User: The target is L-fuculose-phosphate aldolase from Methanocella.

Target sequence: MWREIAYWGKKLDDAGLVSSRFGNISVRTKNGLLIKRSGVMLGNIQGPEDLVEVGLHPSDDEDDSIESLASTETPSHCAIYLSTNARAIIHAHPRFGIIESLLQKDEVKPLDSEGLPFLGTIPIIDGETGSQLLYDNVSRLFSTGKYKGALNRGHGSFAIGGDLADCFNTTAMIEHSCFVKYHVDLAKK

Starting minibinder sequence: MSLREKLLEALKKGEIQSPENVEFVIEENPDVSKEEFREEYLEAMSELLKGLYRRYILKKRRR

Predicted starting complex, target first:
């Protein structure tokens, strides 16, 4: 399991879709999710010790030393897993996705011939990292079953799917479609 | 117990971990539409997520 996360983490880094300590990958486990430890570079996962398995819900009596190692993005992943049948999630920072999330009101409509059939429209949700608003918005959005991915305004993307390959493909297509959208719109000014 | 309260208790106990796990609650409430069920589930989840905020965000900020 850790080798697959490391493989797709490196693919994201090589593609310029994450950088440094930003972004995260998780996969669904029997009793929770496996997610990158806080402070680990996604493109440099070197072993199972760079990951942590956490539960999907709060525990009143749980030792929080393990949870303190997990990313602050963990609650967003929990919200998605509890509201969908997803088995994998990628949170990334596609630069053109971020740009378009700041330029568009509620969604990005791909202009490229592959993006629109693959993604549909790309919804833009609001909510700061670590806010209840974000958790409510991601769970409500993805619970519809309509979307493979979304943009969090000014922050990055969430891609969900049956495996990490699906999540990577969605992340890459979001960036591609937003790149085309941005430049076509700019050329028409 | 309301449907929302039943769903929240099941979530807290780990009896529901995804929408696939809700069959036993649906069977107990056959008159509830699929759309109404989804809304009640999302509201129960919103309440559960407040605990996640305290666990992952507030505790980390105090450090």
């Amino acid at each position: 399991m850790w080798r697959e996360i490391a493989y797709w983490g490196k693919k994201l880094d090589d593609a310029g879709l994450v950088s440094s300590r930003f972004g995260n990958i998780s996969v669904r486990t029997k009793n929770g999710l496996l997610i990158k430890r806080s402070g680990v570079m996604l493109g440099n996962i070197q072993g199972p010790e760079d990951l942590v398995e956490v539960g999907l819900h709060p525990s009143d009596d749980e030792d929080d030393s393990i949870e303190s190692l997990a990313s602050t993005e963990t609650p967003s992943h929990c919200a998605i897993y509890l509201s969908t049948n997803a088995r994998a999630i990628i949170h990334a920072h596609p630069r053109f996705g971020i740009i378009e999330s700041l330029l568009q009101k509620d969604e990005v409509k791909p202009l490229d011939s592959e993006g629109l059939p693959f993604l549909g429209t790309i919804p833009i949700i609001d909510g700061e990292t670590g806010s209840q608003l974000l958790y409510d918005n991601v769970s409500r959005l993805f619970s519809t079953g309509k979307y493979k991915g979304a943009l969090n305004r000014g922050h990055g993307s969430f891609a969900i799917g049956g495996d990490l390959a699906d999540c990577f493909n969605t992340t890459a297509m979001i960036e591609h479609s937003c790149f085309v959208k941005y430049h076509v719109d700019l050329a028409k000014k | 117990m309301s449907l929302r309260e039943k769903l929240l208790e099941a979530l807290k106990k780990g009896e529901i971990q995804s929408p696939e796990n809700v069959e036993f609650v649906i069977e107990e409430n056959p008159d509830v539409s699929k759309e109404e069920f989804r809304e009640e589930y999302l509201e129960a989840m919103s309440e559960l997520l407040k605990g996640l905020y305290r666990r992952y965000i507030l505790k980390k900020r105090r450090r």

Model: All structures and effects discussed here come from computational prediction, so real binding may differ.

User: What does L49I do in the first trial?

Model: Predicted affinity holds steady, so the starting design remains the reference, the best so far. In the binder's third helix, isoleucine rests against target A79 and Y135 just as leucine does. This hydrophobic patch seems to accept either shape.

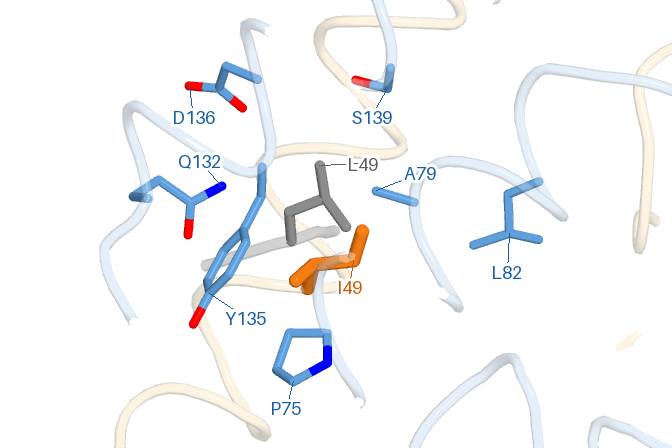
L49I near target A79 and Y135, with the old side chain gray, the new one orange and target residues blue. In every panel, a dashed line is a polar contact in that particular model; a bond that most other predictions lack is treated as absent in the text.

User: What about E39L/I57L/K60F, all in that helix?

Model: The modelled interface deteriorates, and the edits are dropped. L39 cannot keep glutamate's salt bridge to target R140, and L57 loses isoleucine's packing on target T72 and G130. F60 still touches T72 but gives up lysine's contact with S68 and hydrogen bond to the A70 backbone. Any of these losses could be responsible.

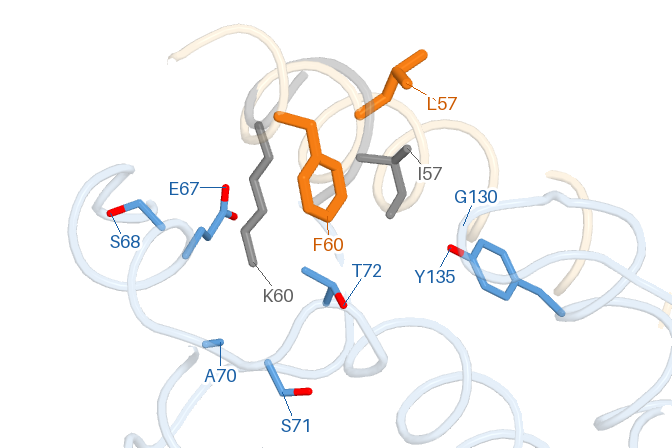
K60F and I57L beside target S68, A70, T72 and G130.

User: And Y41M?

Model: There is no real change in predicted affinity, and the reference stays. Binder Y41 packs against target L82 and hydrogen-bonds to its backbone, while methionine makes no lasting contact. Those interactions appear dispensable in this design.

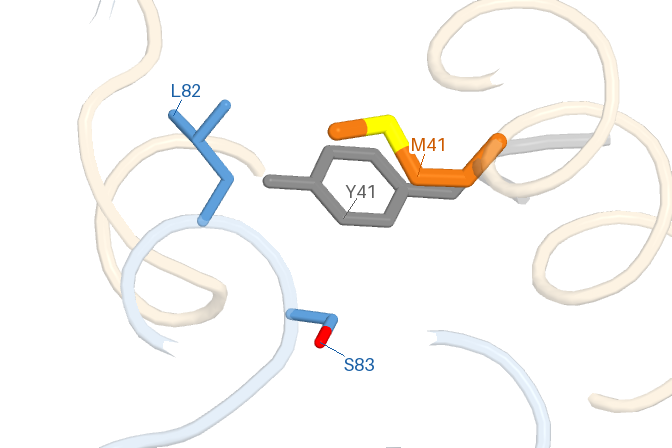
Y41M next to target L82 and S83.

User: How does L52F/Y53V fare?

Model: Predicted affinity rises, and this becomes the reference. Binder F52 keeps leucine's contacts with target H57, P58, P75 and C78 and also reaches L56, so a broad ring plausibly fills this largely nonpolar site better. V53 only grazes target G130 and Y135, where tyrosine sits snugly. The added reach favors F52 as the explanation, but neither edit is tested alone.

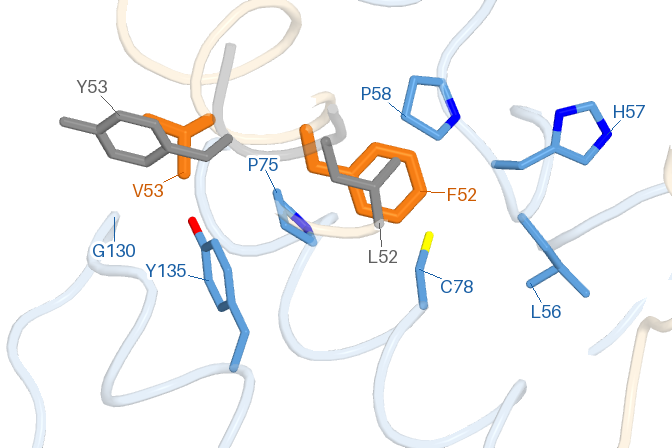
L52F and Y53V among target L56, H57, P58, P75, C78, G130 and Y135.

User: What happens with L11M/E20D/V53I?

Model: The modelled interface improves, and all three edits enter the reference. Binder I53, a carbon larger than valine, settles against target Q132 and Y135. In the binder's loop, D20 keeps glutamate's hydrogen bond to target N85 without its packing, while M11 in the first helix stays peripheral. Better filling at 53 is a reasonable guess, though the effects cannot be separated.

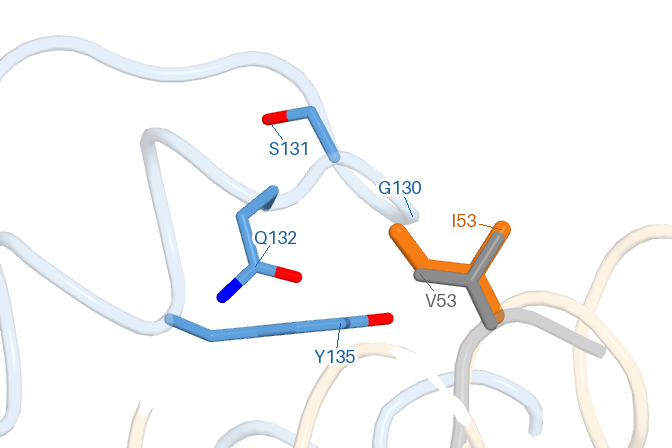
V53I beside target G130, S131, Q132 and Y135.

User: What does R38D do?

Model: Predicted affinity falls sharply, and the edit is rejected. Binder R38 hydrogen-bonds to target S143 while lying near the like-charged R140, so an acid might seem attractive. Yet with aspartate the model finds no reliable binding arrangement. Arginine's reach and hydrogen bond may matter more than the repulsion.

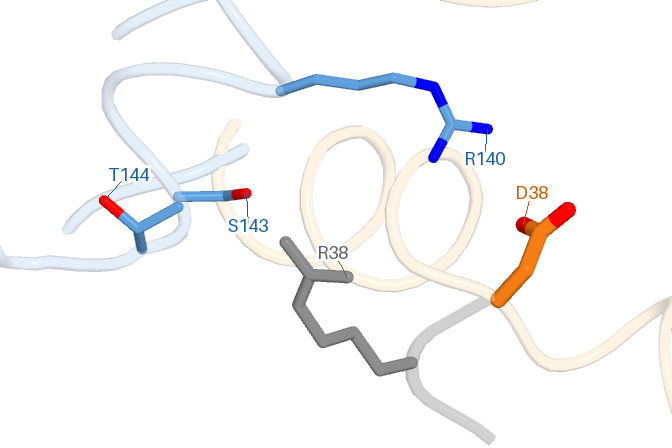
R38D overlaid on the reference pose, near target R140, S143 and T144.

User: And M11L/M45A/L48F?

Model: The modelled interface deteriorates, so the reference stands. Binder M45 lies across target A79, L82, S83 and S139, and alanine keeps none of these contacts. F48 adds target L56 and L82 to leucine's H57 and P58, while L11 remains marginal. A gap at 45 or crowding at 48 could explain the result.

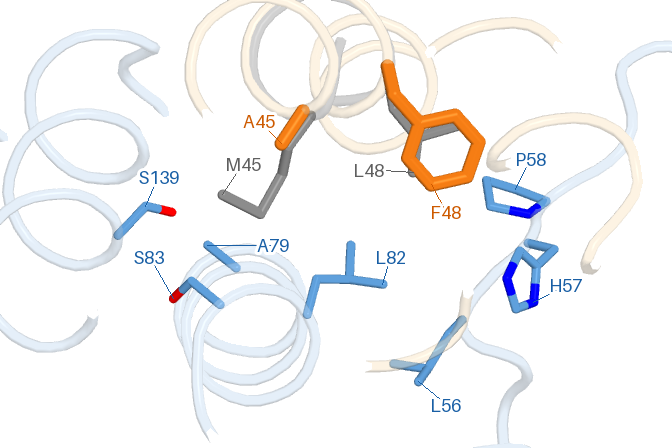
L48F and M45A near target L56, H57, P58, A79, L82, S83 and S139.

User: What about M45L alone?

Model: Predicted affinity rises, making this the new reference. Of methionine's partners, binder L45 keeps only target L82, so the contacts do not explain the gain. Leucine favors helices and is less flexible than methionine, which may help while preserving nonpolar bulk that alanine lacks.

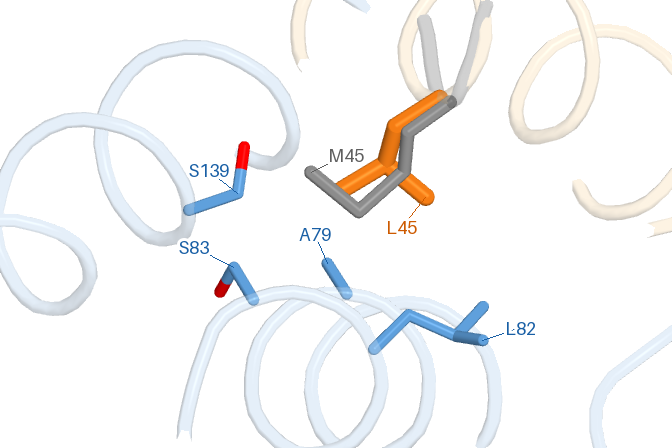
M45L facing target A79, L82, S83 and S139.

User: What comes of L48A/L49I?

Model: The modelled interface is about as good as before, and the edits are not kept. Binder A48 still touches target P58, and I49 adds Q132 to leucine's A79 and Y135. Position 48 seems to need little bulk, although the two edits could offset each other.

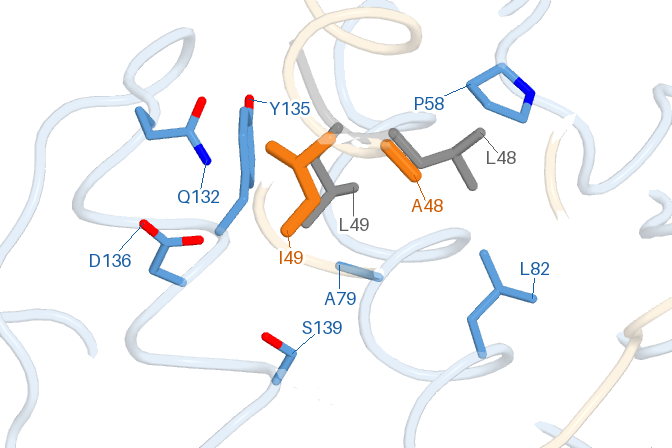
L49I and L48A near target P58, A79, Q132 and Y135.

User: And L48F/Y56F?

Model: Predicted affinity falls, and both are discarded. Binder F48 trades target P58 for L56, H57 and L82. Without tyrosine's hydroxyl, binder F56 keeps target E67, T74 and P75 but exchanges A70 for V54. Both trials containing F48 fare poorly, hinting that its ring is too bulky, but neither isolates it.

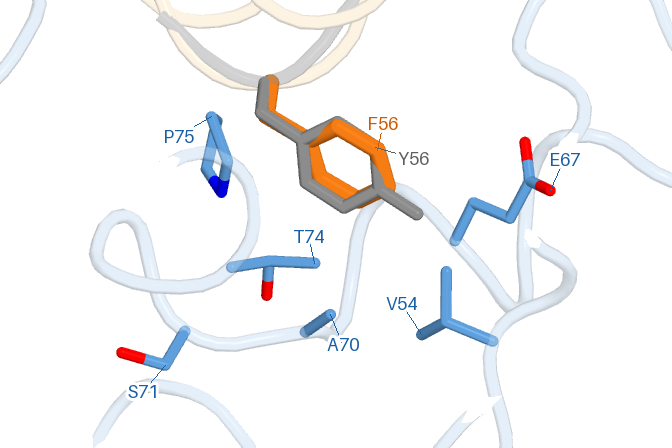
Y56F among target V54, E67, A70, T74 and P75.

User: How does Y41F/I57V turn out?

Model: The modelled interface deteriorates severely, leaving no trustworthy pose, and the reference stays. Phenylalanine lacks the hydroxyl that binder Y41 offers the target L82 backbone, and valine shortens binder I57, which lies against target T72 and G130. Since Y41M is tolerated in an earlier design, suspicion leans toward I57V or the combination.

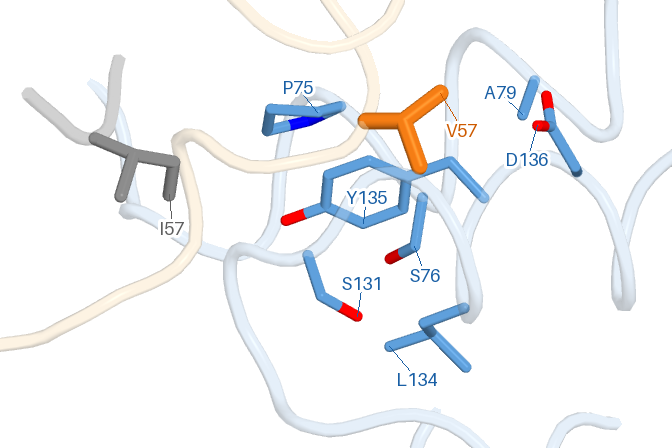
I57V overlaid on the reference pose, with target P75, S131, L134 and Y135.

User: What about R55H?

Model: Predicted affinity falls, so arginine stays. Binder R55 forms a salt bridge with target E67 and hydrogen-bonds to the backbone of D61 and E62. Histidine shifts to target P58 and S59 and retains a hydrogen bond to E67, but no salt bridge. This acidic region probably prefers a long, positive side chain to a short, mostly neutral one.

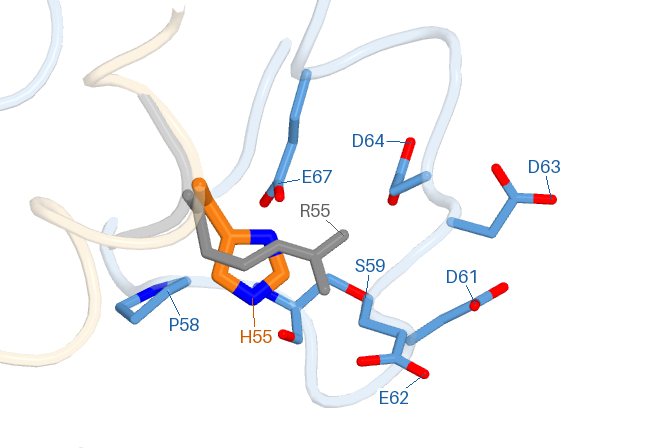
R55H beside target P58, S59, D61, E62 and E67.

User: What does I16F/D20S do in the binder's loop?

Model: It brings a large fall in predicted affinity and is not adopted. Binder S20 loses aspartate's hydrogen bond to target N85, while F16, like isoleucine, only brushes target L82. The lost bond may contribute, or the bulky ring may disturb the loop's shape.

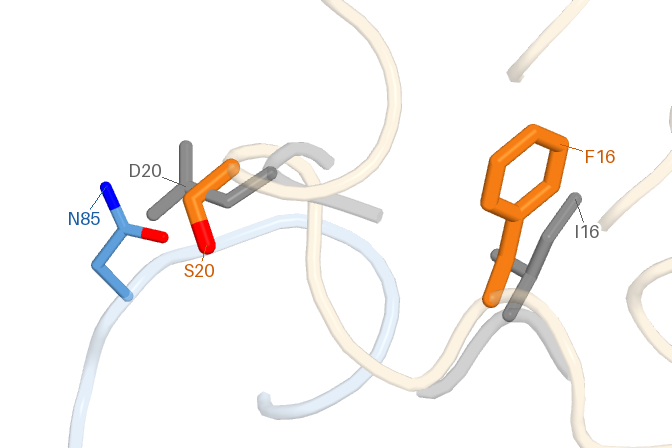
D20S and I16F with target N85.

User: And E43D?

Model: Predicted affinity is essentially unchanged, and the reference keeps glutamate. Either acid at binder position 43 forms the salt bridge with target R140, suggesting that charge matters more than length here.

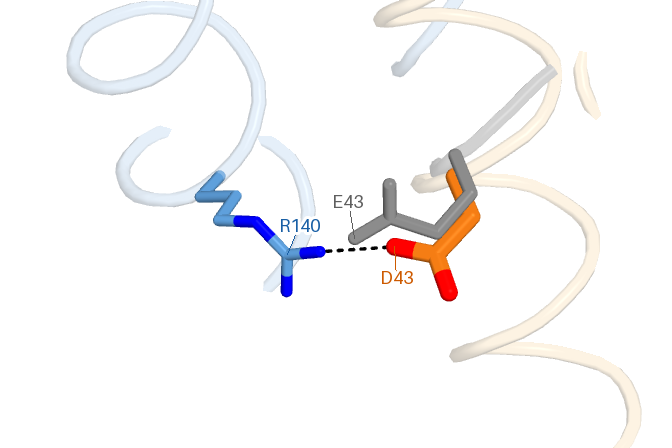
E43D opposite target R140.

User: What happens with P19S/Y56L?

Model: The modelled interface deteriorates drastically, with no dependable placement of the binder, and the edits are dropped. In the reference, binder P19 nestles against target L82, S83 and T84, and binder Y56 covers target E67, A70, T74 and P75. Serine may loosen the loop and leucine may cover too little surface, but their shares are unknown.

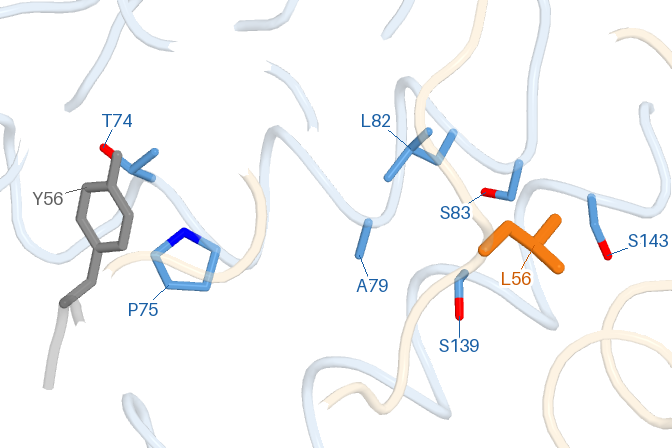
Y56L overlaid on the reference pose, with target T74, P75 and A79.

User: What about G14E/D20G/S46E?

Model: Predicted affinity falls steeply, the pose becomes uncertain, and the reference is retained. Binder S46 hydrogen-bonds to target Q132 and D136, so glutamate there could be repelled by D136. G20 has no side chain for aspartate's bond to target N85. Replacing binder G14, which only skims target H57, could strain the loop. All three remain possible causes.

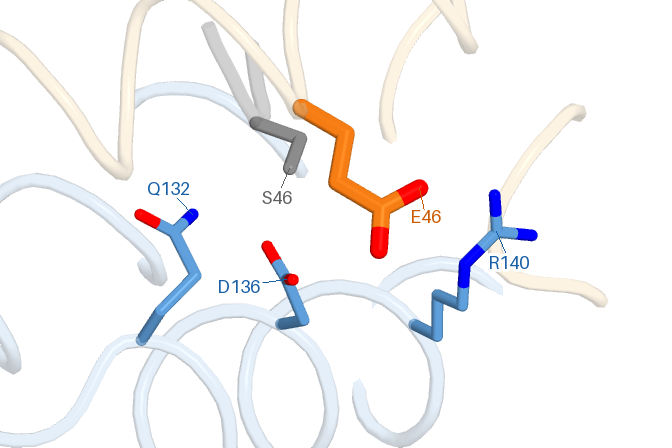
S46E overlaid on the reference pose, near target Q132, D136 and R140.

User: And P19A/D20E/S46W?

Model: The modelled interface deteriorates greatly, and these edits are rejected. Binder A19 gains a backbone hydrogen bond to target T84 but loses proline's packing on L82 and S83, while E20 still contacts target N85. Binder W46 leans on target D136 and R140 and bonds to S139, replacing serine's side-chain bonds to Q132 and D136. The salt bridge from binder E43 to R140 also disappears, perhaps displaced by tryptophan, though no single edit can be blamed.

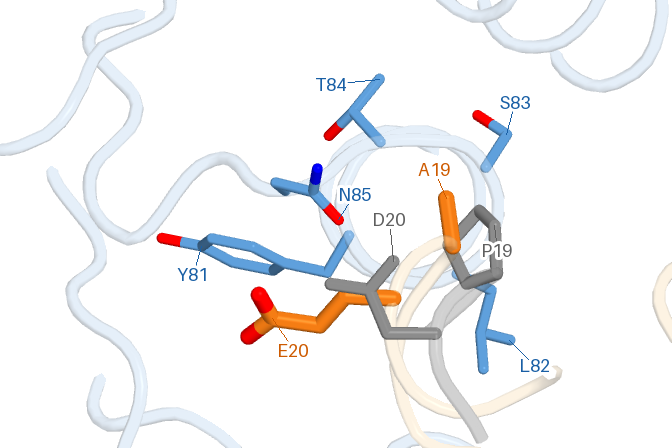
P19A and D20E beside target L82, S83, T84 and N85.

User: Which design is best overall, and what does this target want from a binder?

Model: The best is the reference established by M45L. It carries L11M/E20D/M45L/L52F/Y53I relative to the start, with far higher predicted affinity and a confidently modelled interface.

Final sequence: MSLREKLLEAMKKGEIQSPDNVEFVIEENPDVSKEEFREEYLEALSELLKGFIRRYILKKRRR

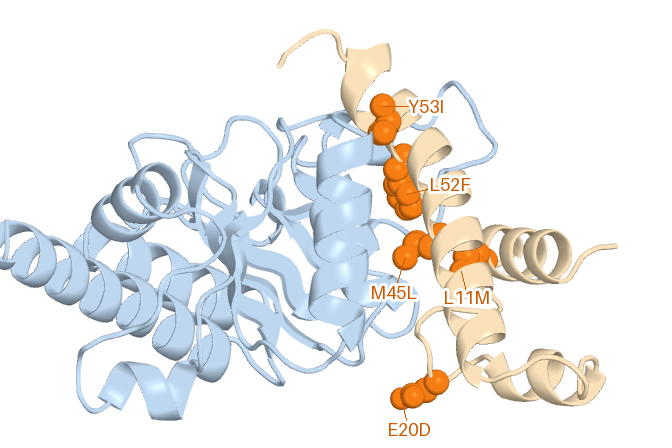
The final complex, with the target pale blue, the binder pale orange and side chains that differ from the start as orange spheres.

The predictions favor a hydrophobic face on the binder's third helix: leucine at 45 against target L82, leucine or isoleucine at 49 against A79 and Y135, phenylalanine at 52 near P58, P75 and C78, and isoleucine at 53 against Q132 and Y135. Binder Y56 and I57 extend this face and seem worth keeping, although they are only changed alongside other residues.

Around that face, the predictions favor binder R38 for target S143, R55 for the acidic region around E67, and either acid at 43 for R140. Grouped edits more tentatively support binder E39 for R140, a small polar S46 for Q132 and D136, K60 for the backbone around S68, and P19 and D20 for the stretch from L82 to N85.

The clearest things to avoid in the binder are aspartate at 38 and histidine at 55. Alanine at 45, a bulky or acidic residue at 46 and phenylalanine at 48 are also suspect. Extra contacts alone do not guarantee higher predicted affinity.